The surface this nanobody covers is made of helices and neighbouring loops, with arginines scattered among nonpolar side chains. It belongs to a bacterial addiction module antidote protein of the HigA family.

The target sequence is: MRRVAHPGVVLRRHLGLAGMNASALARKLNVPPNRVTSILNGKRAITGDTALRLAHFFQTDPEVWLRLQTEYDLYVASKQYSQEIKALPTIGAGEDASRGCTV

The starting nanobody is: EVQLVESGGGLVQPGGSLTLSCAASGSIFSGFSFAWYRQAPGKKRELVAGILQGGPINYMDSVKGRFTISRDNAKNSVYLQMNSLRAEDTAVYYCAAFRLGSSYELEYWGQGTLVTVSS

Predicted starting complex, target first:
């Protein structure tokens, strides 16, 4: 499985391309600077409120930011729990005894 | 899909000049931001210059006034003009394309081209 970066890595990339720092973005988003720095350092998740503000600023759908967060969360969970999860049952697995229910 | 191919690297003396080129494939070139990154042996990859899809340009401080990034949408190409080269500019230079689009981010990298600045 390929490594998936925290969405703060993507945000840092696009701020770097724009020559912007965290304080400048926080002013544009009207949020406390520590919200932005925590996301950039991988210490804070992007949530709905932040996704909407970033989407407005970058002129994207909010889904881009939430998708990045979702991919990161799944990557982290997979690295930690993959073996345990693979051992769990799946819907419809095993003997097809329910096929005998003909009324 | 976008493929990026860099060219123009080589050996140059301090104070010399080189032009790096990055040819991008595909019809989606205008929707992307482009950047040049570099990585010296044992160092982290660092942003050198970026050009956003809308035209704004940014340079790292150490290359300001010496390097110029440009794009030619008709040729699907991005350039880095490097002047007044110094030994510390020695690195593999990578072209990258990014699109922070409506629904997802796209990210493409070239293979890199070596620039060696030595006396």
């Amino acid at each position: 499985m390929r490594r998936v970066a925290h969405p703060g890595v993507v945000l840092r990339r696009h701020l770097g391309l724009a020559g912007m720092n965290a304080s400048a973005l926080a002013r544009k988003l009207n949020v406390p600077p520590n919200r932005v720095t925590s996301i950039l350092n991988g210490k804070r998740a992007i949530t709905g409120d932040t996704a909407l503000r970033l989407a407005h600023f970058f002129q994207t759908d909010p889904e881009v930011w939430l998708r990045l967060q979702t991919e990161y969360d799944l990557y982290v969970a997979s690295k930690q729990y993959s073996q345990e999860i693979k051992a769990l049952p799946t819907i419809g697995a095993g003997e097809d005894a329910s096929r005998g229910c003909t009324v | 899909e976008v493929q990026l191919v860099e060219s123009g690297g080589g050996l140059v003396q301090p104070g010399g000049s080189l032009t790096l080129s990055c040819a991008a494939s595909g019809s989606i070139f205008s929707g992307f931001s482009f950047a040049w990154y570099r990585q010296a042996p044992g160092k982290k990859r660092e942003l050198v210059a970026g050009i956003l899809q809308g035209g704004p340009i940014n340079y790292m401080d150490s290359v300001k006034g010496r390097f110029t990034i440009s794009r030619d949408n008709a040729k699907n190409s991005v350039y880095l003009q490097m002047n007044s080269l110094r030994a510390e500019d020695t690195a593999v230079y990578y072209c990258a394309a990014f699109r922070l689009g409506s629904s997802y981010e796209l990210e493409y990298w070239g293979q890199g081209t070596l620039v060696t600045v030595s006396s």

All structures and binding outcomes here are computed predictions about the interface, with no experiment behind them. Numbering is sequential along each chain and follows no antibody scheme.

At the outset, the binder's Leu47, Leu52 and Asn58 cover the target from Gly16 to Gly19, and the CDR3 loop supplies the other contacts. Each variant is built on and compared with the incumbent, the best design so far.

E105R, in CDR3, is predicted to weaken binding. Glu105 forms a salt bridge with the target's Arg13, hydrogen-bonds to its His14 and touches its Val10. Arginine finds no stable partner and the binder shifts, probably because a positive charge is unwelcome beside Arg13.

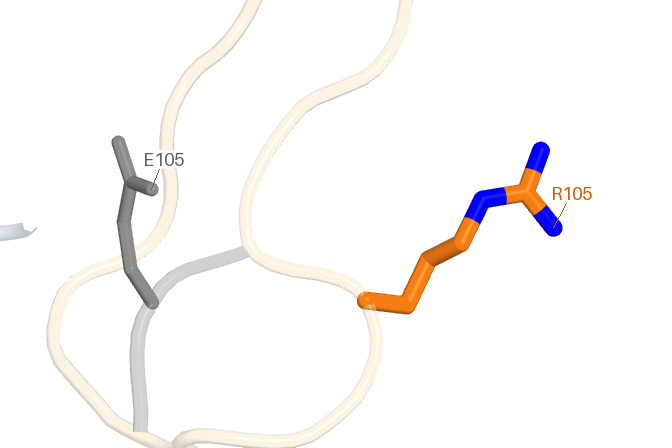
E105R, with the old binder overlaid on the new pose; close-ups show the old side chain in gray, the new in orange and any target residues in blue. Throughout, dashed lines are the polar contacts of just the one model drawn; the text counts only contacts that most of the models share.

With E105F, predicted binding is reduced. Phenylalanine lies against the target's Val10, His14, Val64, Trp65 and Leu68, but this broader packing apparently cannot repay the lost salt bridge and hydrogen bond.

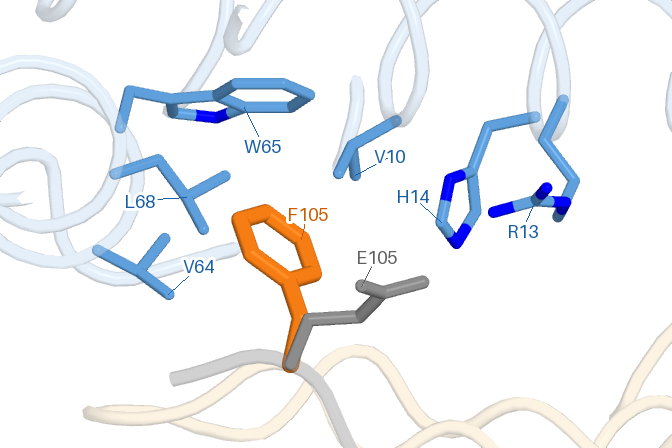
E105F with target Val10, Arg13, His14, Val64, Trp65 and Leu68.

The CDR3 pair F98M/G101E is expected to hurt. Phe98 rests on the target's Arg13 and Leu17, whereas methionine only grazes Arg13. Glu101 settles against target Val64, but the binder moves and its Leu100 leaves target Phe58 and Thr60. Either swap could be responsible.

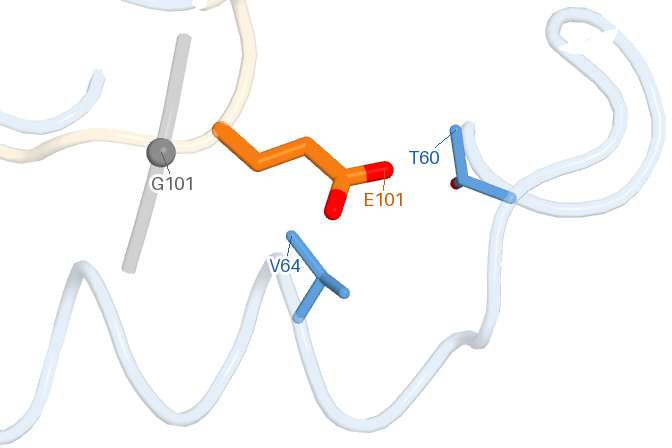
G101E with target Thr60 and Val64, the old binder overlaid on the new pose.

L100H is predicted to weaken binding greatly. Leu100 sits in a largely hydrophobic patch formed by the target's His14, Phe58, Thr60, Val64 and Trp65. With histidine the binder cannot be placed reliably, which suggests that burying a polar ring here is costly.

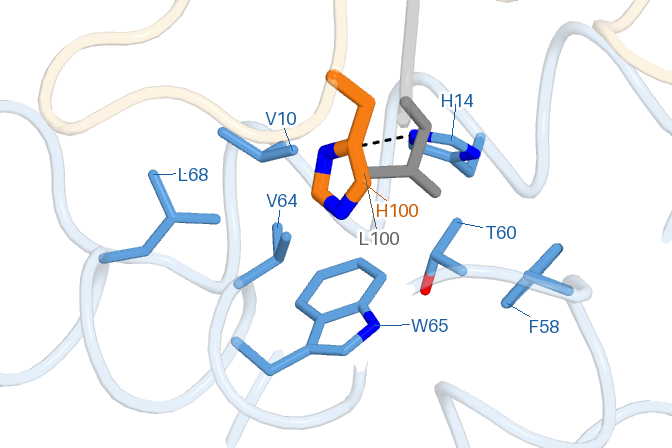
L100H among target His14, Phe58, Thr60, Val64 and Trp65.

For F98Y/S102P, predicted binding is reduced. Tyr98 keeps phenylalanine's partners, while Pro102 trades serine's backbone hydrogen bond with target Asp61 for one to Arg67, and binder Leu100 loses target Phe58. Proline's rigidity may distort CDR3, though its effect cannot be separated from the tyrosine's.

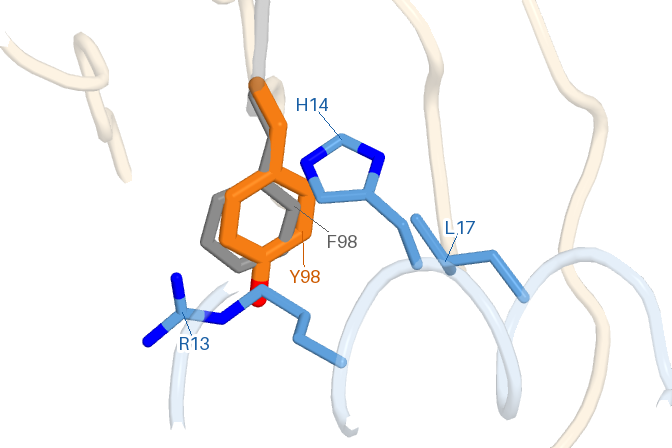
F98Y beside target Arg13, His14 and Leu17.

S102G is expected to help, and this variant becomes the incumbent. The backbone bond to target Asp61 survives, and the binder's neighbouring Ser103 gains its own hydrogen bond to that aspartate. Glycine's flexibility plausibly lets the loop settle more comfortably.

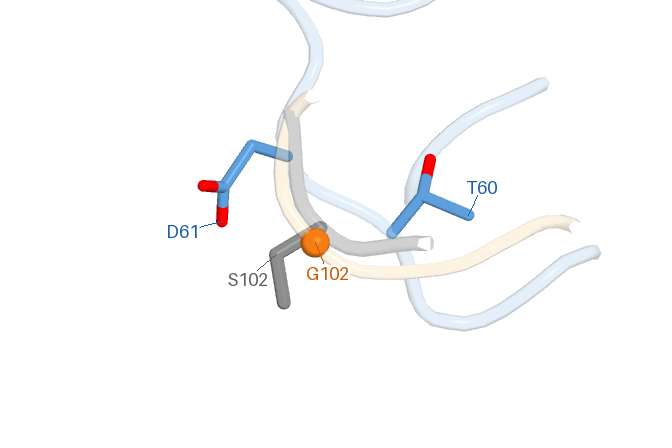
S102G beside target Thr60 and Asp61.

F98G sharply reduces predicted binding. The ring that covers the target's Arg13 and Leu17 is gone, and no dependable bound arrangement emerges. Lost packing and a looser CDR3 base may both contribute.

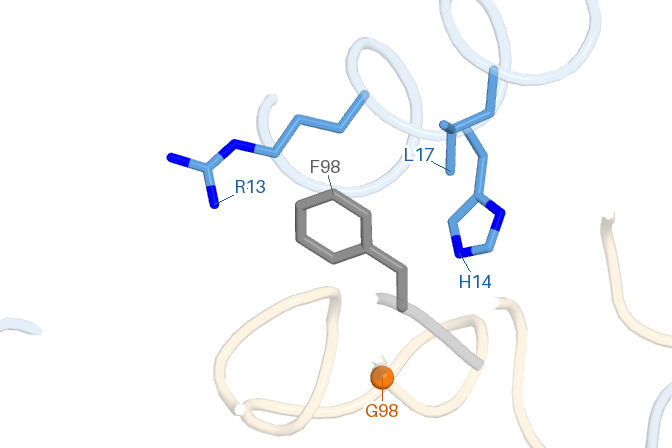
F98G with target Arg13, His14 and Leu17.

N58G, in CDR2, is predicted to weaken binding. In the incumbent, Asn58 hydrogen-bonds to the backbone of target Leu17 and touches Gly19. Glycine still bonds to Leu17 through its own backbone, but CDR3 loses both bonds to target Asp61, and Leu100 slips off target Phe58. The asparagine may help seat the whole binder.

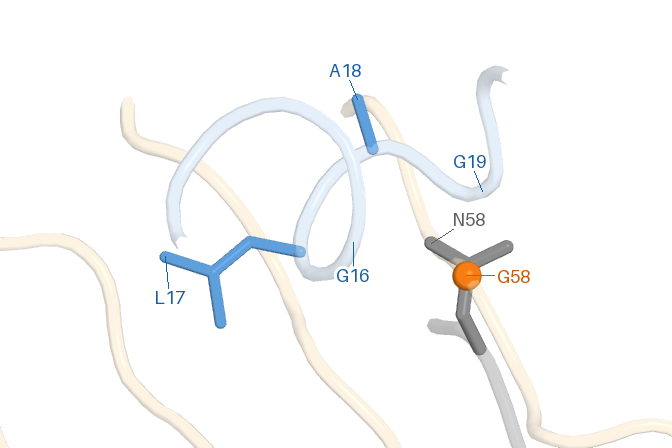
N58G near target Gly16, Leu17, Ala18 and Gly19.

S103M leaves predicted binding essentially unchanged and is not kept. Methionine replaces serine's hydrogen bond to target Asp61 with packing, while the backbone bond to target Arg67 persists. The trade appears roughly even.

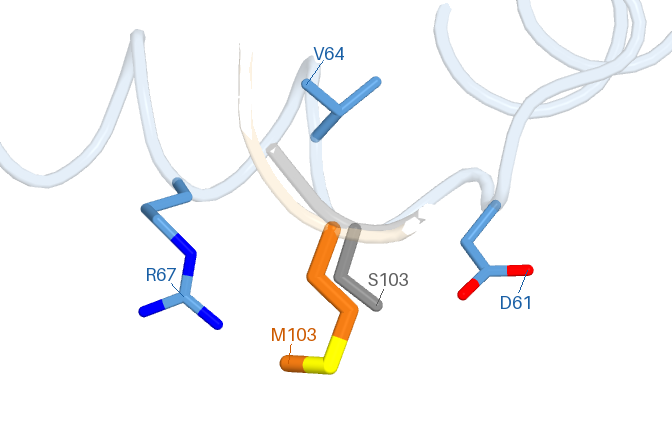
S103M with target Asp61, Val64 and Arg67.

E107Q, late in CDR3, is expected to make little difference, so the glutamate stays. Its salt bridge with target Arg13 gives way to a glancing contact. That bridge seems dispensable, perhaps because an ion pair gains little over the same charges surrounded by water.

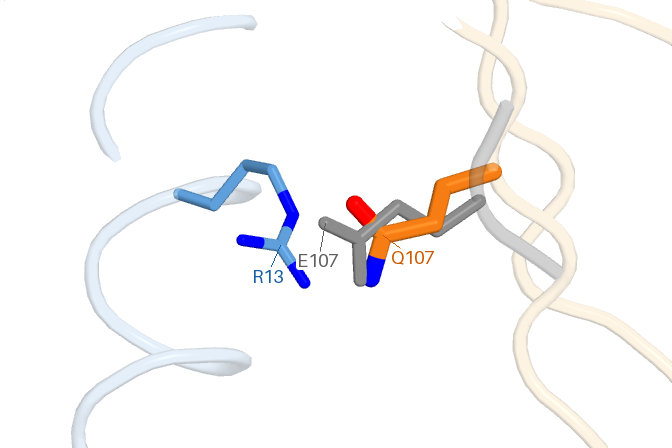
E107Q beside target Arg13.

Y104D is expected to hurt. Tyr104 in CDR3 leans on the target's Arg67, and although aspartate could in principle pair with that arginine, it makes no lasting contact. Binder Ser103 also loses its bond to target Asp61. The short acid probably lacks the ring's reach and surface.

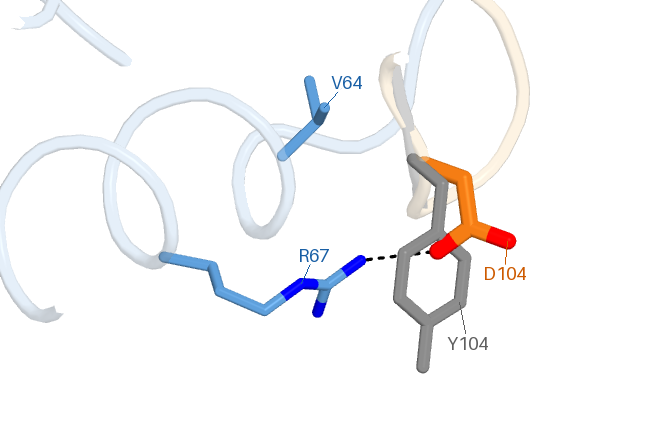
Y104D with target Val64 and Arg67.

With N58G/S103G, predicted binding is reduced. Gly58 holds target Leu17 by a backbone bond, while Gly103 gives up serine's hydrogen bonds and merely brushes target Val64 and Arg67. The binder's Phe98, Leu100 and Gly102 lose contacts too. Since N58G is unfavourable alone, the share due to S103G is unclear.

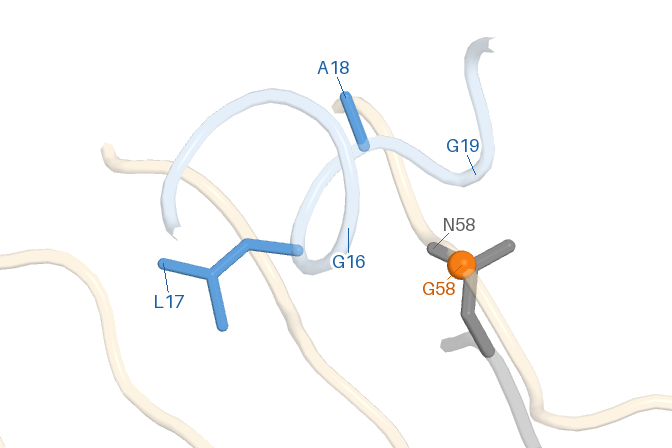
N58G, from N58G/S103G, with target Gly16, Leu17, Ala18 and Gly19.

G54N/L100W is predicted to strengthen binding, and both swaps join S102G in the incumbent. In CDR2, where Gly54 has no regular partner, asparagine hydrogen-bonds to the backbone of target Phe58 and Gln59. Trp100 meets the same target residues as leucine, and its larger ring may fill the patch better. Neither swap can be credited alone.

The binder also shifts. Its Ser33 and Tyr37 now hydrogen-bond to target His14 and Arg13 respectively, and its Leu52 reaches target Phe58, while contacts with target Gly16 and Asp61 disappear. In this pose, binder Ser103 faces target Ala5 and Glu71, and binder Tyr104 and Glu105 engage target Arg2.

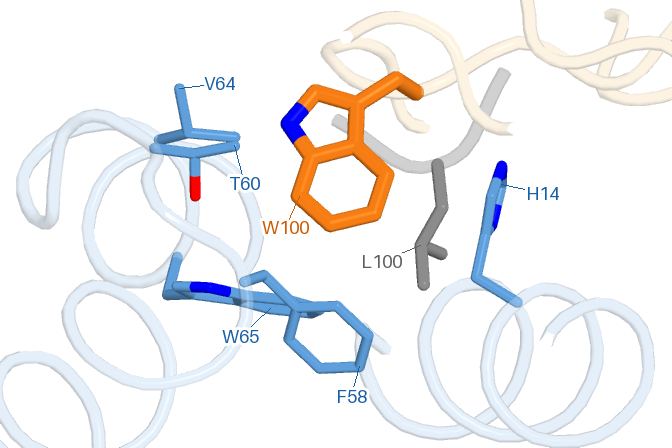
L100W among target His14, Phe58, Thr60, Val64 and Trp65, the old binder overlaid on the new pose.

F98Y, now on its own, is expected to hurt badly. The ring still lies on target Arg13 and Leu17, but the newly gained contacts of binder Ser33, Tyr37 and Leu52 vanish. The added hydroxyl may crowd a closely fitted part of the interface.

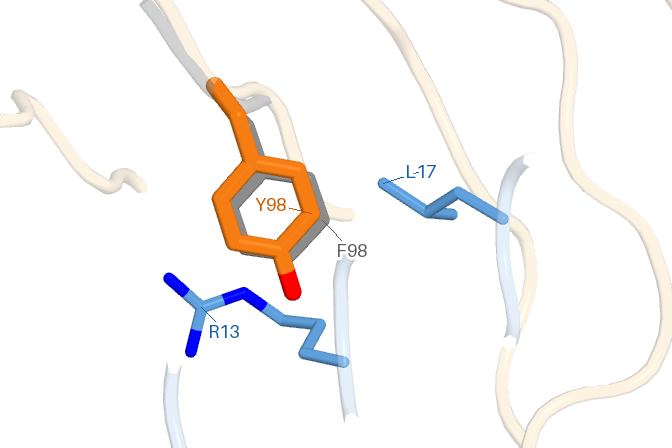
F98Y with target Arg13 and Leu17, the old binder overlaid on the new pose.

P56M, in CDR2, reduces predicted binding. Proline has no consistent contact, whereas methionine reaches target Ala18. Nearby, binder Gln53 takes over Asn54's bond to target Phe58 and Leu52 loses that residue, while binder Ser103 releases target Ala5. Proline may be more useful for shaping the loop than methionine is for packing.

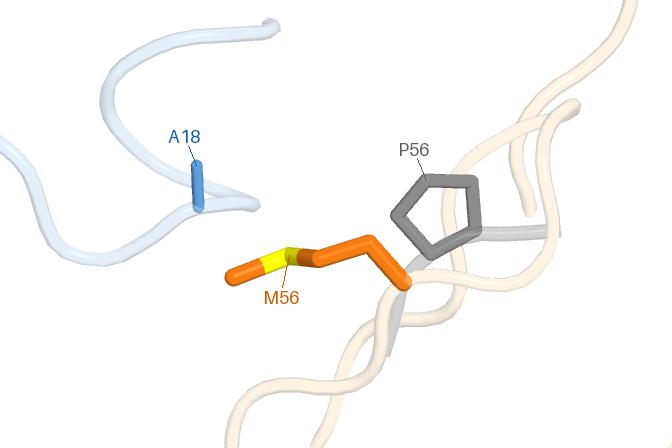
P56M beside target Ala18.

S103G alone is predicted to weaken binding. Ser103 now pairs its backbone with that of target Ala5, and both touches and hydrogen-bonds to target Glu71. Glycine only skims Glu71, and binder Ser33, Leu52 and Asn54 lose contacts as well, suggesting that a side chain here steadies this pose.

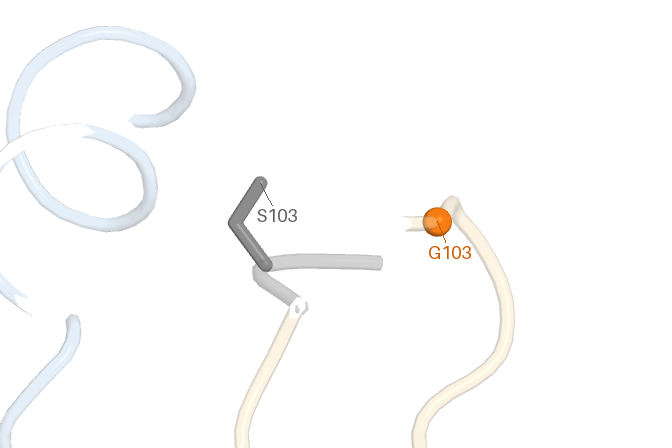
S103G, with the old binder overlaid on the new pose.

For G31S/N58G, predicted binding is greatly reduced. Position 31 in CDR1 has no firm contact before or after, and Gly58 keeps a bond to target Leu17 but loses the packing on Ala18. Despite some new contacts elsewhere, the hydrogen bonds to target His14 and Ala5 and the salt bridge to its Arg2 break. This fits the earlier N58G result, though G31S may add to the cost.

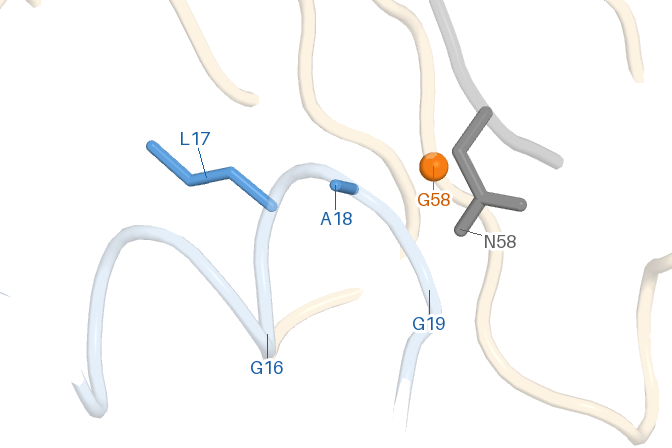
N58G, from G31S/N58G, with target Gly16, Leu17, Ala18 and Gly19.

I28G, in CDR1, is expected to hurt severely. Neither residue steadily touches the target, so direct contacts do not explain the result. Binder Ser33 loses target His14, and Leu52 and Asn54 lose target Phe58, which hints that isoleucine supports the loops from within the nanobody.

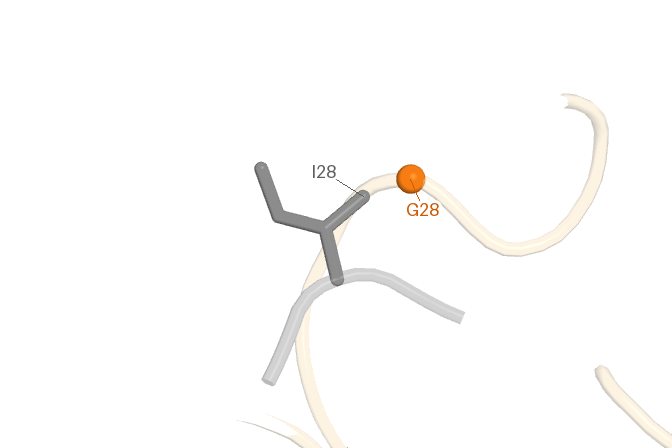
The I28G swap in close-up.

The best design overall carries G54N/L100W/S102G. Its predicted binding is much improved over the start, and its interface is modelled with confidence.

Its sequence is: EVQLVESGGGLVQPGGSLTLSCAASGSIFSGFSFAWYRQAPGKKRELVAGILQNGPINYMDSVKGRFTISRDNAKNSVYLQMNSLRAEDTAVYYCAAFRWGGSYELEYWGQGTLVTVSS

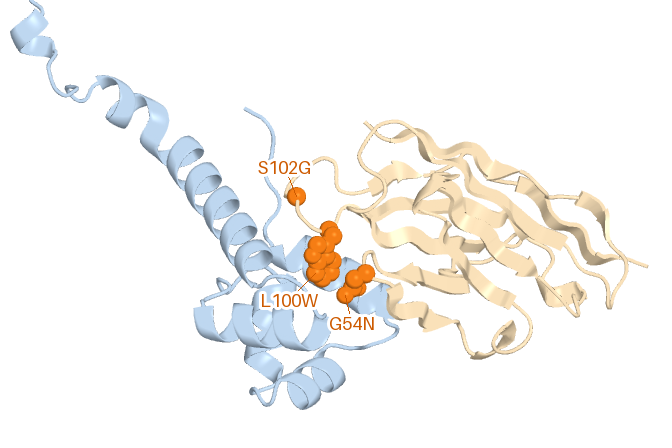
The whole final complex, with the target in pale blue, the binder in pale orange and side chains that differ from the start as orange spheres.

Against this target, the predictions favour a hydrophobic centre in CDR3: phenylalanine at 98 against the target's Arg13 and Leu17, and a bulky nonpolar residue at 100 in the patch around its Phe58, Val64 and Trp65. The best combination pairs Trp100 with Asn54, which, like the binder's Asn58, hydrogen-bonds to the target's backbone. Around that centre they favour glycine at 102, serine at 103, and tyrosine at 104 and glutamate at 105 to meet the target's arginines. Methionine at 103 and glutamine at 107 are tolerated, at least in the earlier pose.

The predictions argue against histidine at 100, glycine or tyrosine at 98, aspartate at 104, and a positive or aromatic residue at 105. They also disfavour trimming 58 or 103 to glycine, and they favour keeping the binder's Ile28 and Pro56, which appear to hold the binding loops in shape without gripping the target themselves.